Engineer: The target is the ATP synthase F1 complex delta/epsilon subunit N-terminal domain-containing protein from unclassified Candidatus Bipolaricaulota, possibly just one domain of it: MDVRLIAADREVFSGEAKALYARGVEGWFGILPGHAPAAFALEDAPLRVVTDSGERTFQVKAGVVHVRRDGVVILADEVSQGA

The starting nanobody, numbered sequentially along its chain, is: EVQLVESGGGLVQAGGSLRLSCAASGSIFSILLMRWYRQAPGKQRELVASIFSSGSIYYVDSVKGRFTISRDNAENTLYLQMNSLKPEDTAVYYCWDLKVNGRIRDYWGQGTQVTVSS

Predicted complex (target, then binder):
């Protein structure tokens, strides 16, 4: 699935992912290819993007995930690289 | 199909002001993020300002305190108020938006010229 992580000042990540894991207001959740269209408000917590080449971790602030059939976009006020 | 139309560019003396407008098509609720970019002759296009549908705003350092981005949800319009203009602000200004209407799409405007004379 195509994933775009967009902060206020830049596009932080753009690429294919096998899975996305994040913390929403009701707990941790995952998005896999074929996930139904949805939107999720995020807690200030790690966002994990799993790719063929490995896992990327981002710290997001004021994030929202939008899931559509053609991909996923994550909007956040601020994004920093985890470790 | 016309998605974004910029207006309000022109020639202005240094220290003057201009207000750029960008009319977007479609529902304002499908537009998650709007931005102004600019491209000076011989330079790469650069981000100037962003506004999220949430109201969060970003400015590049060179325009902070001089430029104000805003959006009018009722008119589906993005604005850039440019005050205290400098010759280095001379560029083609582009509107951009990110829409989510079943599909995730970003759209560019055609650009409007801003020229600041000394």
């Amino acid at each position: 699935m195509d994933v775009r992580l967009i902060a206020a000042d830049r596009e932080v990540f753009s690429g294919e992912a096998k899975a996305l894991y994040a913390r929403g207001v009701e707990g941790w959740f995952g998005i896999l290819p074929g996930h139904a269209p949805a939107a999720f408000a995020l807690e200030d917590a790690p966002l994990r993007v799993v790719t063929d080449s490995g896992e990327r971790t981002f710290q997001v602030k004021a994030g929202v995930v939008h899931v559509r059939r053609d991909g996923v976009v994550i909007l956040a006020d601020e994004v920093s690289q985890g470790a | 199909e016309v998605q974004l139309v910029e207006s309000g560019g022109g020639l202005v003396q240094a220290g003057g002001s201009l207000r750029l407008s960008c009319a977007a098509s479609g529902s304002i609720f499908s537009i998650l993020l709007m931005r102004w970019y600019r491209q000076a002759p011989g330079k790469q296009r650069e981000l100037v300002a962003s506004i999220f549908s949430s109201g969060s705003i970003y400015y590049v350092d060179s325009v902070k305190g001089r430029f104000t981005i805003s959006r009018d949800n009722a008119e589906n319009t993005l604005y850039l108020q440019m005050n205290s203009l400098k010759p280095e602000d001379t560029a083609v200004y582009y509107c951009w938006d990110l829409k989510v209407n079943g599909r995730i799409r970003d759209y560019w405007g055609q650009g409007t010229q801003v020229t600041v004379s000394s």

Analyst: All structures and outcomes here are a model's predictions rather than measurements, and real binding may differ.

Engineer: Round 1 makes R103T and I104F in the binder's CDR3. R103 rests against target D70, while I104 contacts target R68, G71, V72 and V73 and makes a backbone hydrogen bond to D70. What happens?

Analyst: The pair ranks about level with the start, which remains the running best. Both positions keep their contacts, and the larger phenylalanine also reaches target H66, without a net gain.

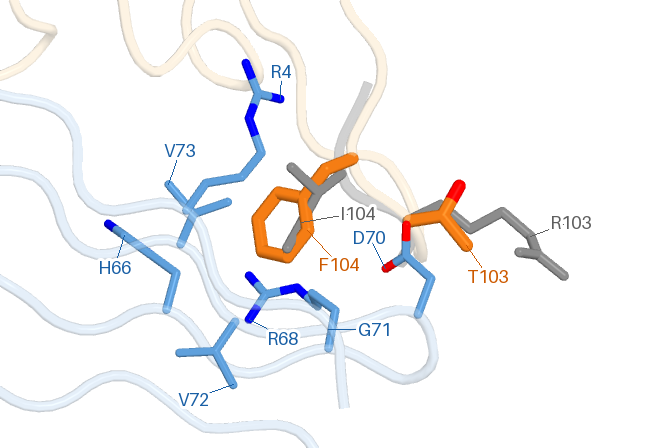
I104F and R103T near target H66, R68, D70 and V73, with old side chains gray, new ones orange and target residues blue. Dashes in these pictures mark polar contacts in a single prediction; a bond that most other predictions lack is treated as absent in the text.

Engineer: Round 2 pairs I104F with D106E. The binder's D106 forms a salt bridge with target R4.

Analyst: Predicted binding is far weaker, and the model cannot place the binder reliably, so both edits are dropped. Glutamate keeps the charge, and its extra length may fit poorly in this version of the loop.

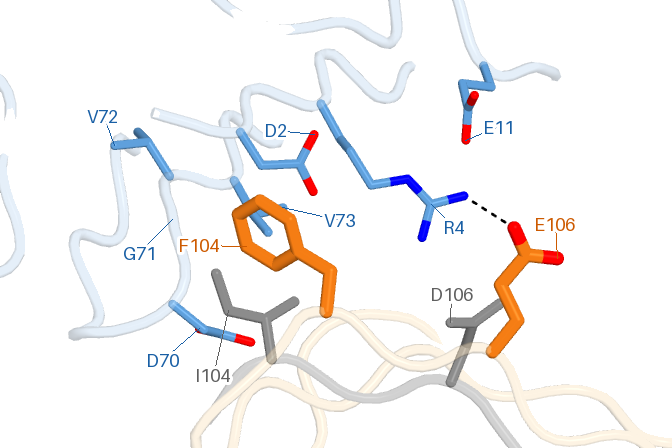
I104F and D106E with target R4, D70 and V73.

Engineer: Round 3 combines I104F with G102D. The binder's G102 only grazes target R68, R69 and D70.

Analyst: This ranks higher and becomes the running best. F104 adds target H66 to its contacts, and binder N101 gains a backbone hydrogen bond to target R68. D102 still makes little contact, but its negative charge may suit the two nearby arginines.

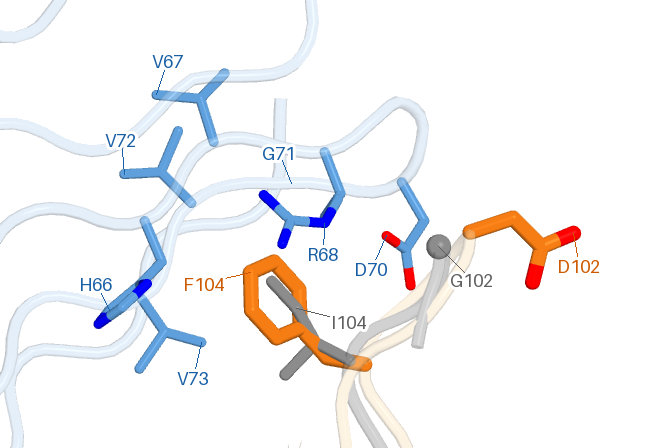
I104F and G102D with target H66, R68, D70 and V73.

Engineer: Round 4 adds R103T and D106E, at the residues touching target D70 and R4 respectively.

Analyst: Together they are predicted to be advantageous, and both carry forward. T103 contacts target R69 as well as D70, E106 keeps the bridge to R4, and binder D102 now forms a salt bridge with R69. Since D106E fared badly in round 2, its effect seems to depend on the surrounding loop.

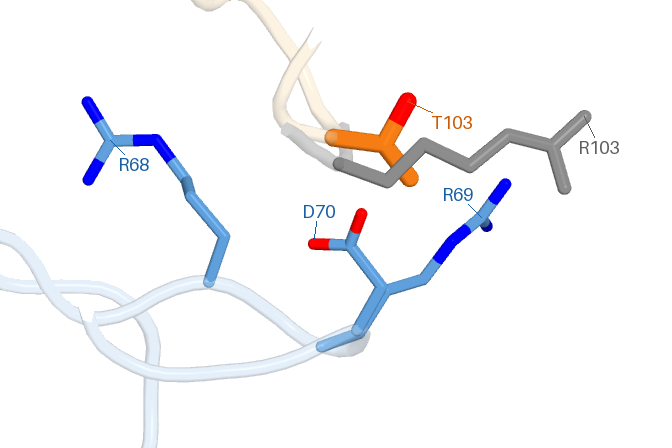
R103T beside target R68, R69 and D70.

Engineer: Round 5 tries R35W in CDR1 with the reversal T103R. R35 hydrogen-bonds to the backbone of target A7, and T103 lies against target R69 and D70.

Analyst: The pair is predicted to be severely damaging, leaving no dependable pose. Arginine at 103 was workable earlier, so suspicion falls on tryptophan, whose rigid ring may be unable to reproduce R35's bond.

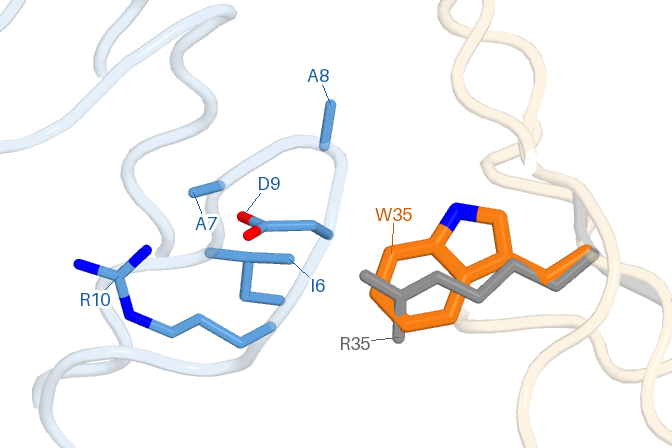
R35W laid onto the earlier pose, near target I6, A7 and A8.

Engineer: Round 6 is R35D with D102W, changing the partner of target A7 and the residue bridging to target R69.

Analyst: It ranks far lower, with no trustworthy placement. Aspartate cannot normally donate a hydrogen bond to a backbone carbonyl, and tryptophan cannot form a salt bridge. Either loss could be responsible.

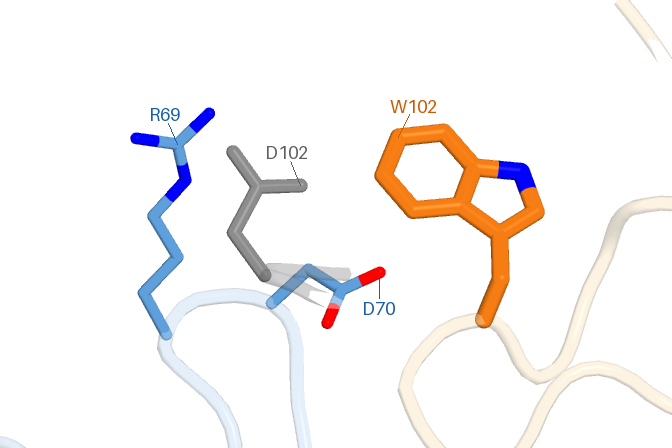
D102W laid onto the earlier pose, beside target R69 and D70.

Engineer: Round 7 makes S56T in CDR2 and D102T. S56 hydrogen-bonds to target D77, and D102 has its bridge to target R69.

Analyst: These are predicted to be tolerated, and the running best stands. T56 keeps the bond and adds close contact with D77, while T102 merely brushes target R68 and R69. The bridge may be dispensable, or the two effects may cancel.

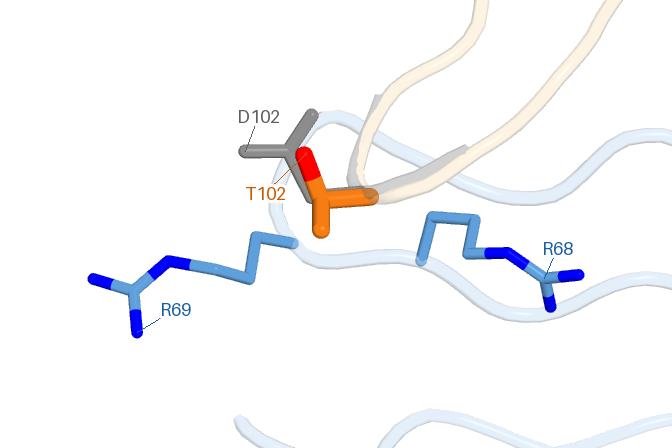
D102T beside target R68 and R69.

Engineer: Round 8 brings L32H, R35V, L98E and N101I. L32 sits against target H66 and L75, R35 bonds to target A7, L98 skims target R4, I6, V73 and L75, and N101's backbone bonds to target R68.

Analyst: Predicted binding is much weaker, and the pose becomes uncertain. Valine cannot make R35's side-chain bond, and two leucines turn polar beside a largely hydrophobic patch. Those are plausible causes, but the four edits cannot be separated.

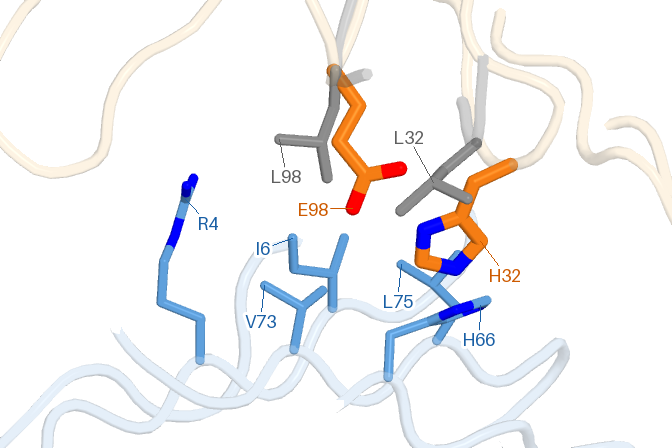
L32H and L98E laid onto the earlier pose, with target I6, H66, V73 and L75.

Engineer: Round 9 takes F52L and S56T, both in CDR2. F52 covers target A7, A8, L75 and A76, and S56 bonds to target D77.

Analyst: The pair is predicted to be helpful, giving a new running best. L52 contacts only A8, while T56 both bonds to D77 and nestles against it. Leucine may fit more easily beside the small alanine, though the contacts alone do not explain the gain.

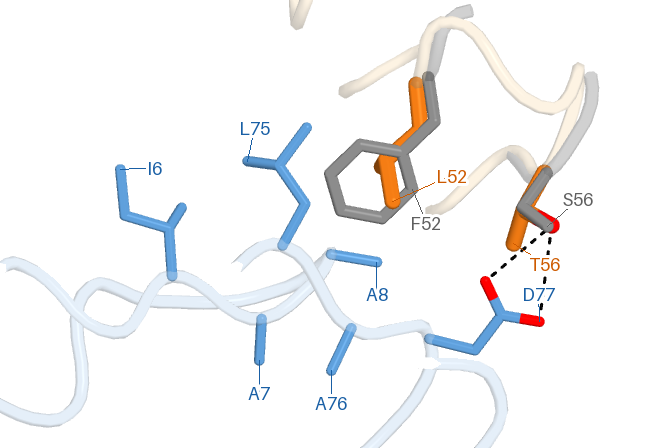
F52L and S56T with target A7, A8, L75 and D77.

Engineer: What about L98E and N101D in round 10? L98 lightly touches target R4, I6 and V73, and N101 has its backbone bond to target R68.

Analyst: They are predicted to be very harmful, and no convincing pose emerges. Acids might seem suited to those arginines, but E98 would also put a charge beside hydrophobic I6 and V73. N101D could contribute too.

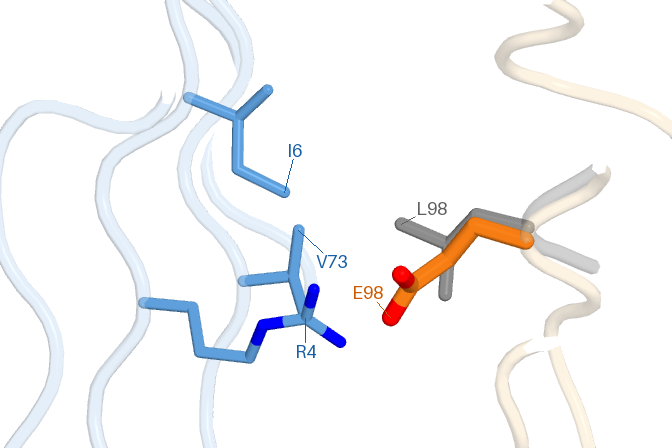
L98E laid onto the earlier pose, near target R4, I6 and V73.

Engineer: Round 11 tests I28V and N101G. I28, in CDR1, has no consistent target contact, while N101 bonds to target R68.

Analyst: The ranking is essentially unchanged, so neither is kept. G101 retains the bond, which uses its backbone and needs no side chain. V28 stays clear of the target, and binder S54 gains a hydrogen bond to target D77.

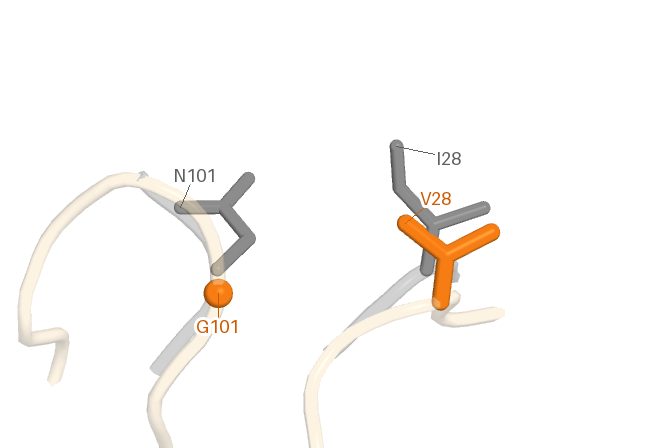
N101G and I28V, with no target residue near enough to draw.

Engineer: Round 12 combines S30T, L33I, T56H and N101G. S30 has no steady partner, L33 grazes target I6, T56 contacts and bonds to target D77, and N101 bonds to target R68.

Analyst: Predicted binding is stronger, and all four enter the running best. H56 lies against D77, with binder S54 supplying the hydrogen bond instead. Binder S50 gains contact with target A8, I33 brushes target I6 and A7, G101 keeps its bond, and T30 remains uninvolved. CDR2 may sit more snugly, but no single edit can take the credit.

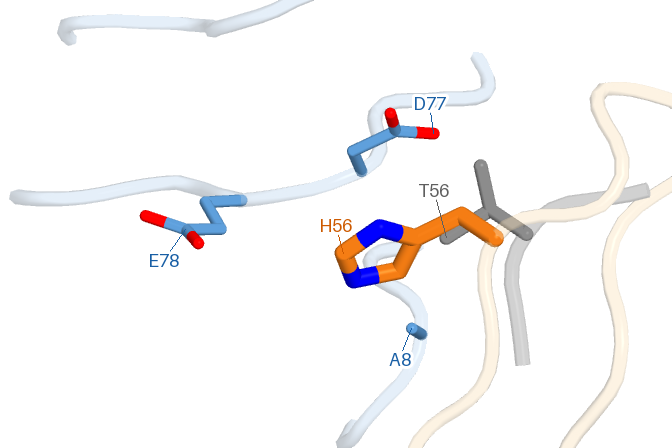
T56H with target A8, D77 and E78.

Engineer: Round 13 is R35Y with S53N. R35 bonds to the backbone of target A7, and S53 just reaches target L75.

Analyst: This ranks much lower, and the model finds no reliable arrangement. Tyrosine can donate a hydrogen bond but probably lacks arginine's flexible reach. The larger N53 might also crowd its neighbors.

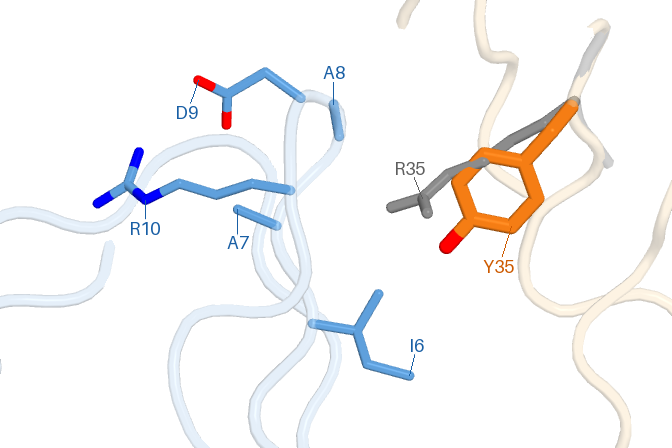
R35Y laid onto the earlier pose, near target A7, A8 and D9.

Engineer: Round 14 makes L52F, S53G, H56T and D102N. On the target, L52 contacts A8, S53 skims L75, H56 meets D77, and D102 now only grazes R68 and R69.

Analyst: Predicted binding is weaker, so these are dropped. F52 reaches target A7, A8 and A76, T56 bonds to D77, and binder I33 settles against target I6 and L75. G53 loses contact, and N102 remains marginal. Binder S50's packing with A8 and S54's bond to D77 disappear, which may outweigh the additions.

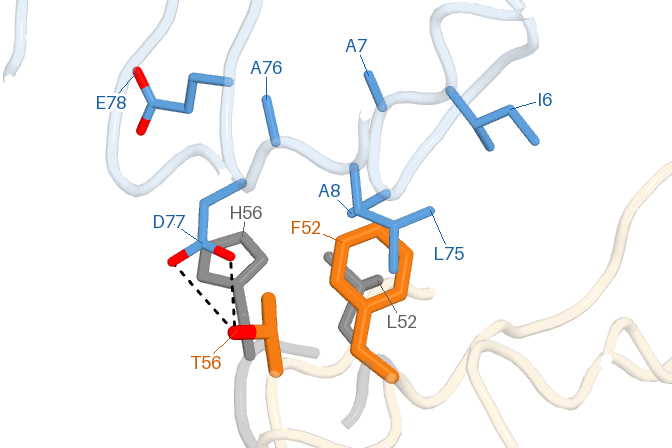
L52F and H56T with target A7, A8, A76 and D77.

Engineer: Round 15 tries H56L and T103Y. H56 rests on target D77, and T103 on target R69 and D70.

Analyst: The variant ranks below the running best. L56 still meets D77 but offers that acid nothing polar, and Y103 only brushes target R68 and D70. Poorer chemistry at one site or looser fit at the other could explain it.

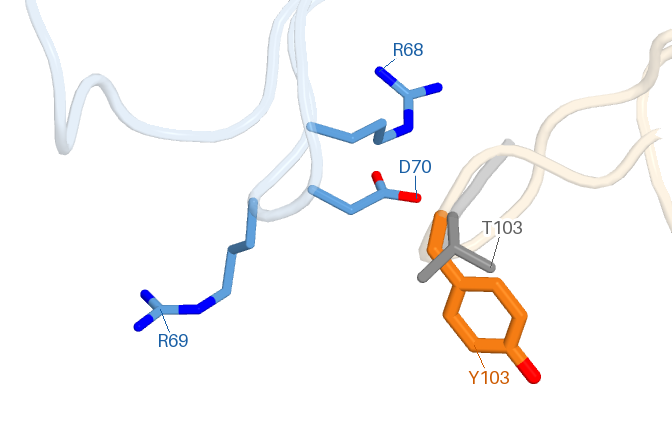
T103Y beside target R68, R69 and D70.

Engineer: Round 16 has R35Q, S54L, D102L and F104I. R35 and S54 bond to target A7 and D77, D102 grazes target R68 and R69, and F104 spans target H66, R68 and D70 through V73.

Analyst: The set is predicted to be highly damaging, with no credible pose. Glutamine may be too short to replace R35, leucine cannot make S54's bond, and isoleucine did not reach H66 in the starting design. The losses may add up.

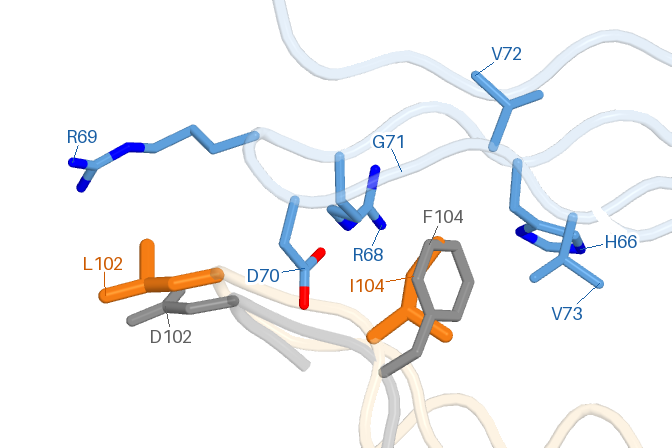
F104I and D102L with target H66, R68, R69 and V73.

Engineer: Round 17 pairs L52F with L98Y. L52 contacts target A8, and L98 skims target R4, I6 and V73.

Analyst: It ranks far lower. Yet Y98 presses against all three and hydrogen-bonds to R4, F52 covers target A7, A8, L75 and A76, and binder I33 meets target I6 and L75. Meanwhile, binder E106 loses its bridge to R4, T103 its contact with target R69, and S50 its packing with A8. The two rings may push established partners apart.

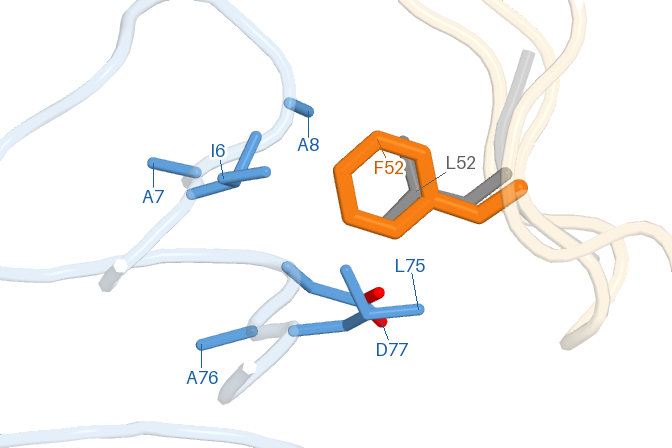
L52F with target A7, A8, L75 and A76.

Engineer: Round 18 makes S54K, Y58M, L98E and F104Y. S54 bonds to target D77, Y58 lies against target A8 and D9, L98 borders target R4, I6 and V73, and F104 spans target H66, R68 and D70 through V73.

Analyst: Predicted binding falls sharply, and the placement is unreliable. All three designs containing L98E have fared this way, consistent with charge being unwelcome there, although the other edits could matter as well.

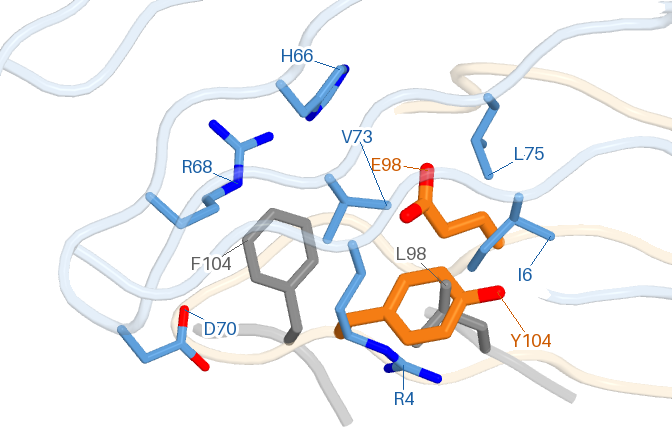
F104Y and L98E laid out with target R4, I6, H66 and V73.

Engineer: Round 19 tries L32F, G101R, D102L and F104L. L32 contacts target H66 and L75, G101's backbone bonds to target R68, D102 grazes target R68 and R69, and F104 covers the patch from H66 to V73.

Analyst: These are predicted to be very harmful, again without a dependable pose. Adding a positive charge and removing a negative one beside two target arginines could cause repulsion. Resizing both binder residues that touch H66 may also spoil the fit.

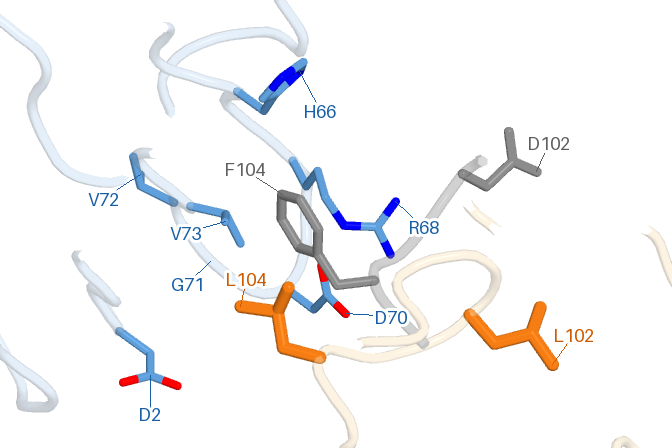
F104L and D102L with target H66, R68, D70 and V73.

Engineer: Which design is best overall?

Analyst: The one from round 12, which ranks far above the start and has a confidently predicted interface. It carries S30T, L33I, F52L, S56H, N101G, G102D, R103T, I104F and D106E: EVQLVESGGGLVQAGGSLRLSCAASGSIFTILIMRWYRQAPGKQRELVASILSSGHIYYVDSVKGRFTISRDNAENTLYLQMNSLKPEDTAVYYCWDLKVGDTFREYWGQGTQVTVSS

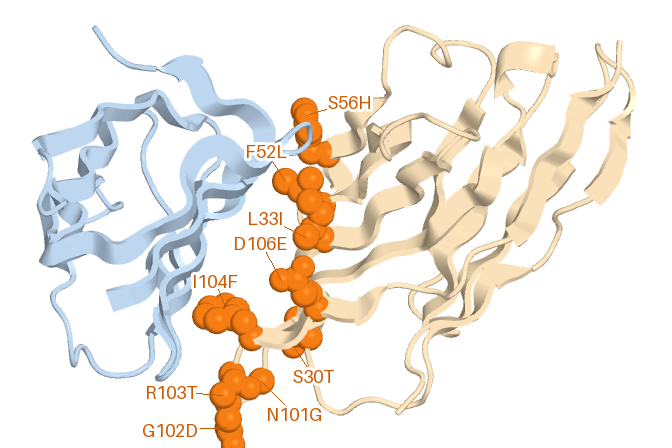
The final complex, with the target pale blue, the binder pale orange and side chains that differ from the start as orange spheres.

Engineer: What does this target want from a binder?

Analyst: Around target A7, A8 and D9, the predictions favor binder R35 and S50 as backbone hydrogen-bond partners, with L47, a compact L52 and Y58 providing packing. Target D77 suits polar neighbors such as binder S54 and H56.

On the target's strands, they favor leucine at binder 32 against H66 and L75, phenylalanine at 104 against H66, R68 and V73, and an acid at 106 for R4. Around target R68 to D70, they favor V100, backbone bonds from 101 and 104, and small polar side chains at 102 and 103.

They disfavor replacing binder R35, putting glutamate or tyrosine at 98, and gaining contacts through bulk at the expense of existing ones. Every edit came with others, so these preferences are inferences from combinations.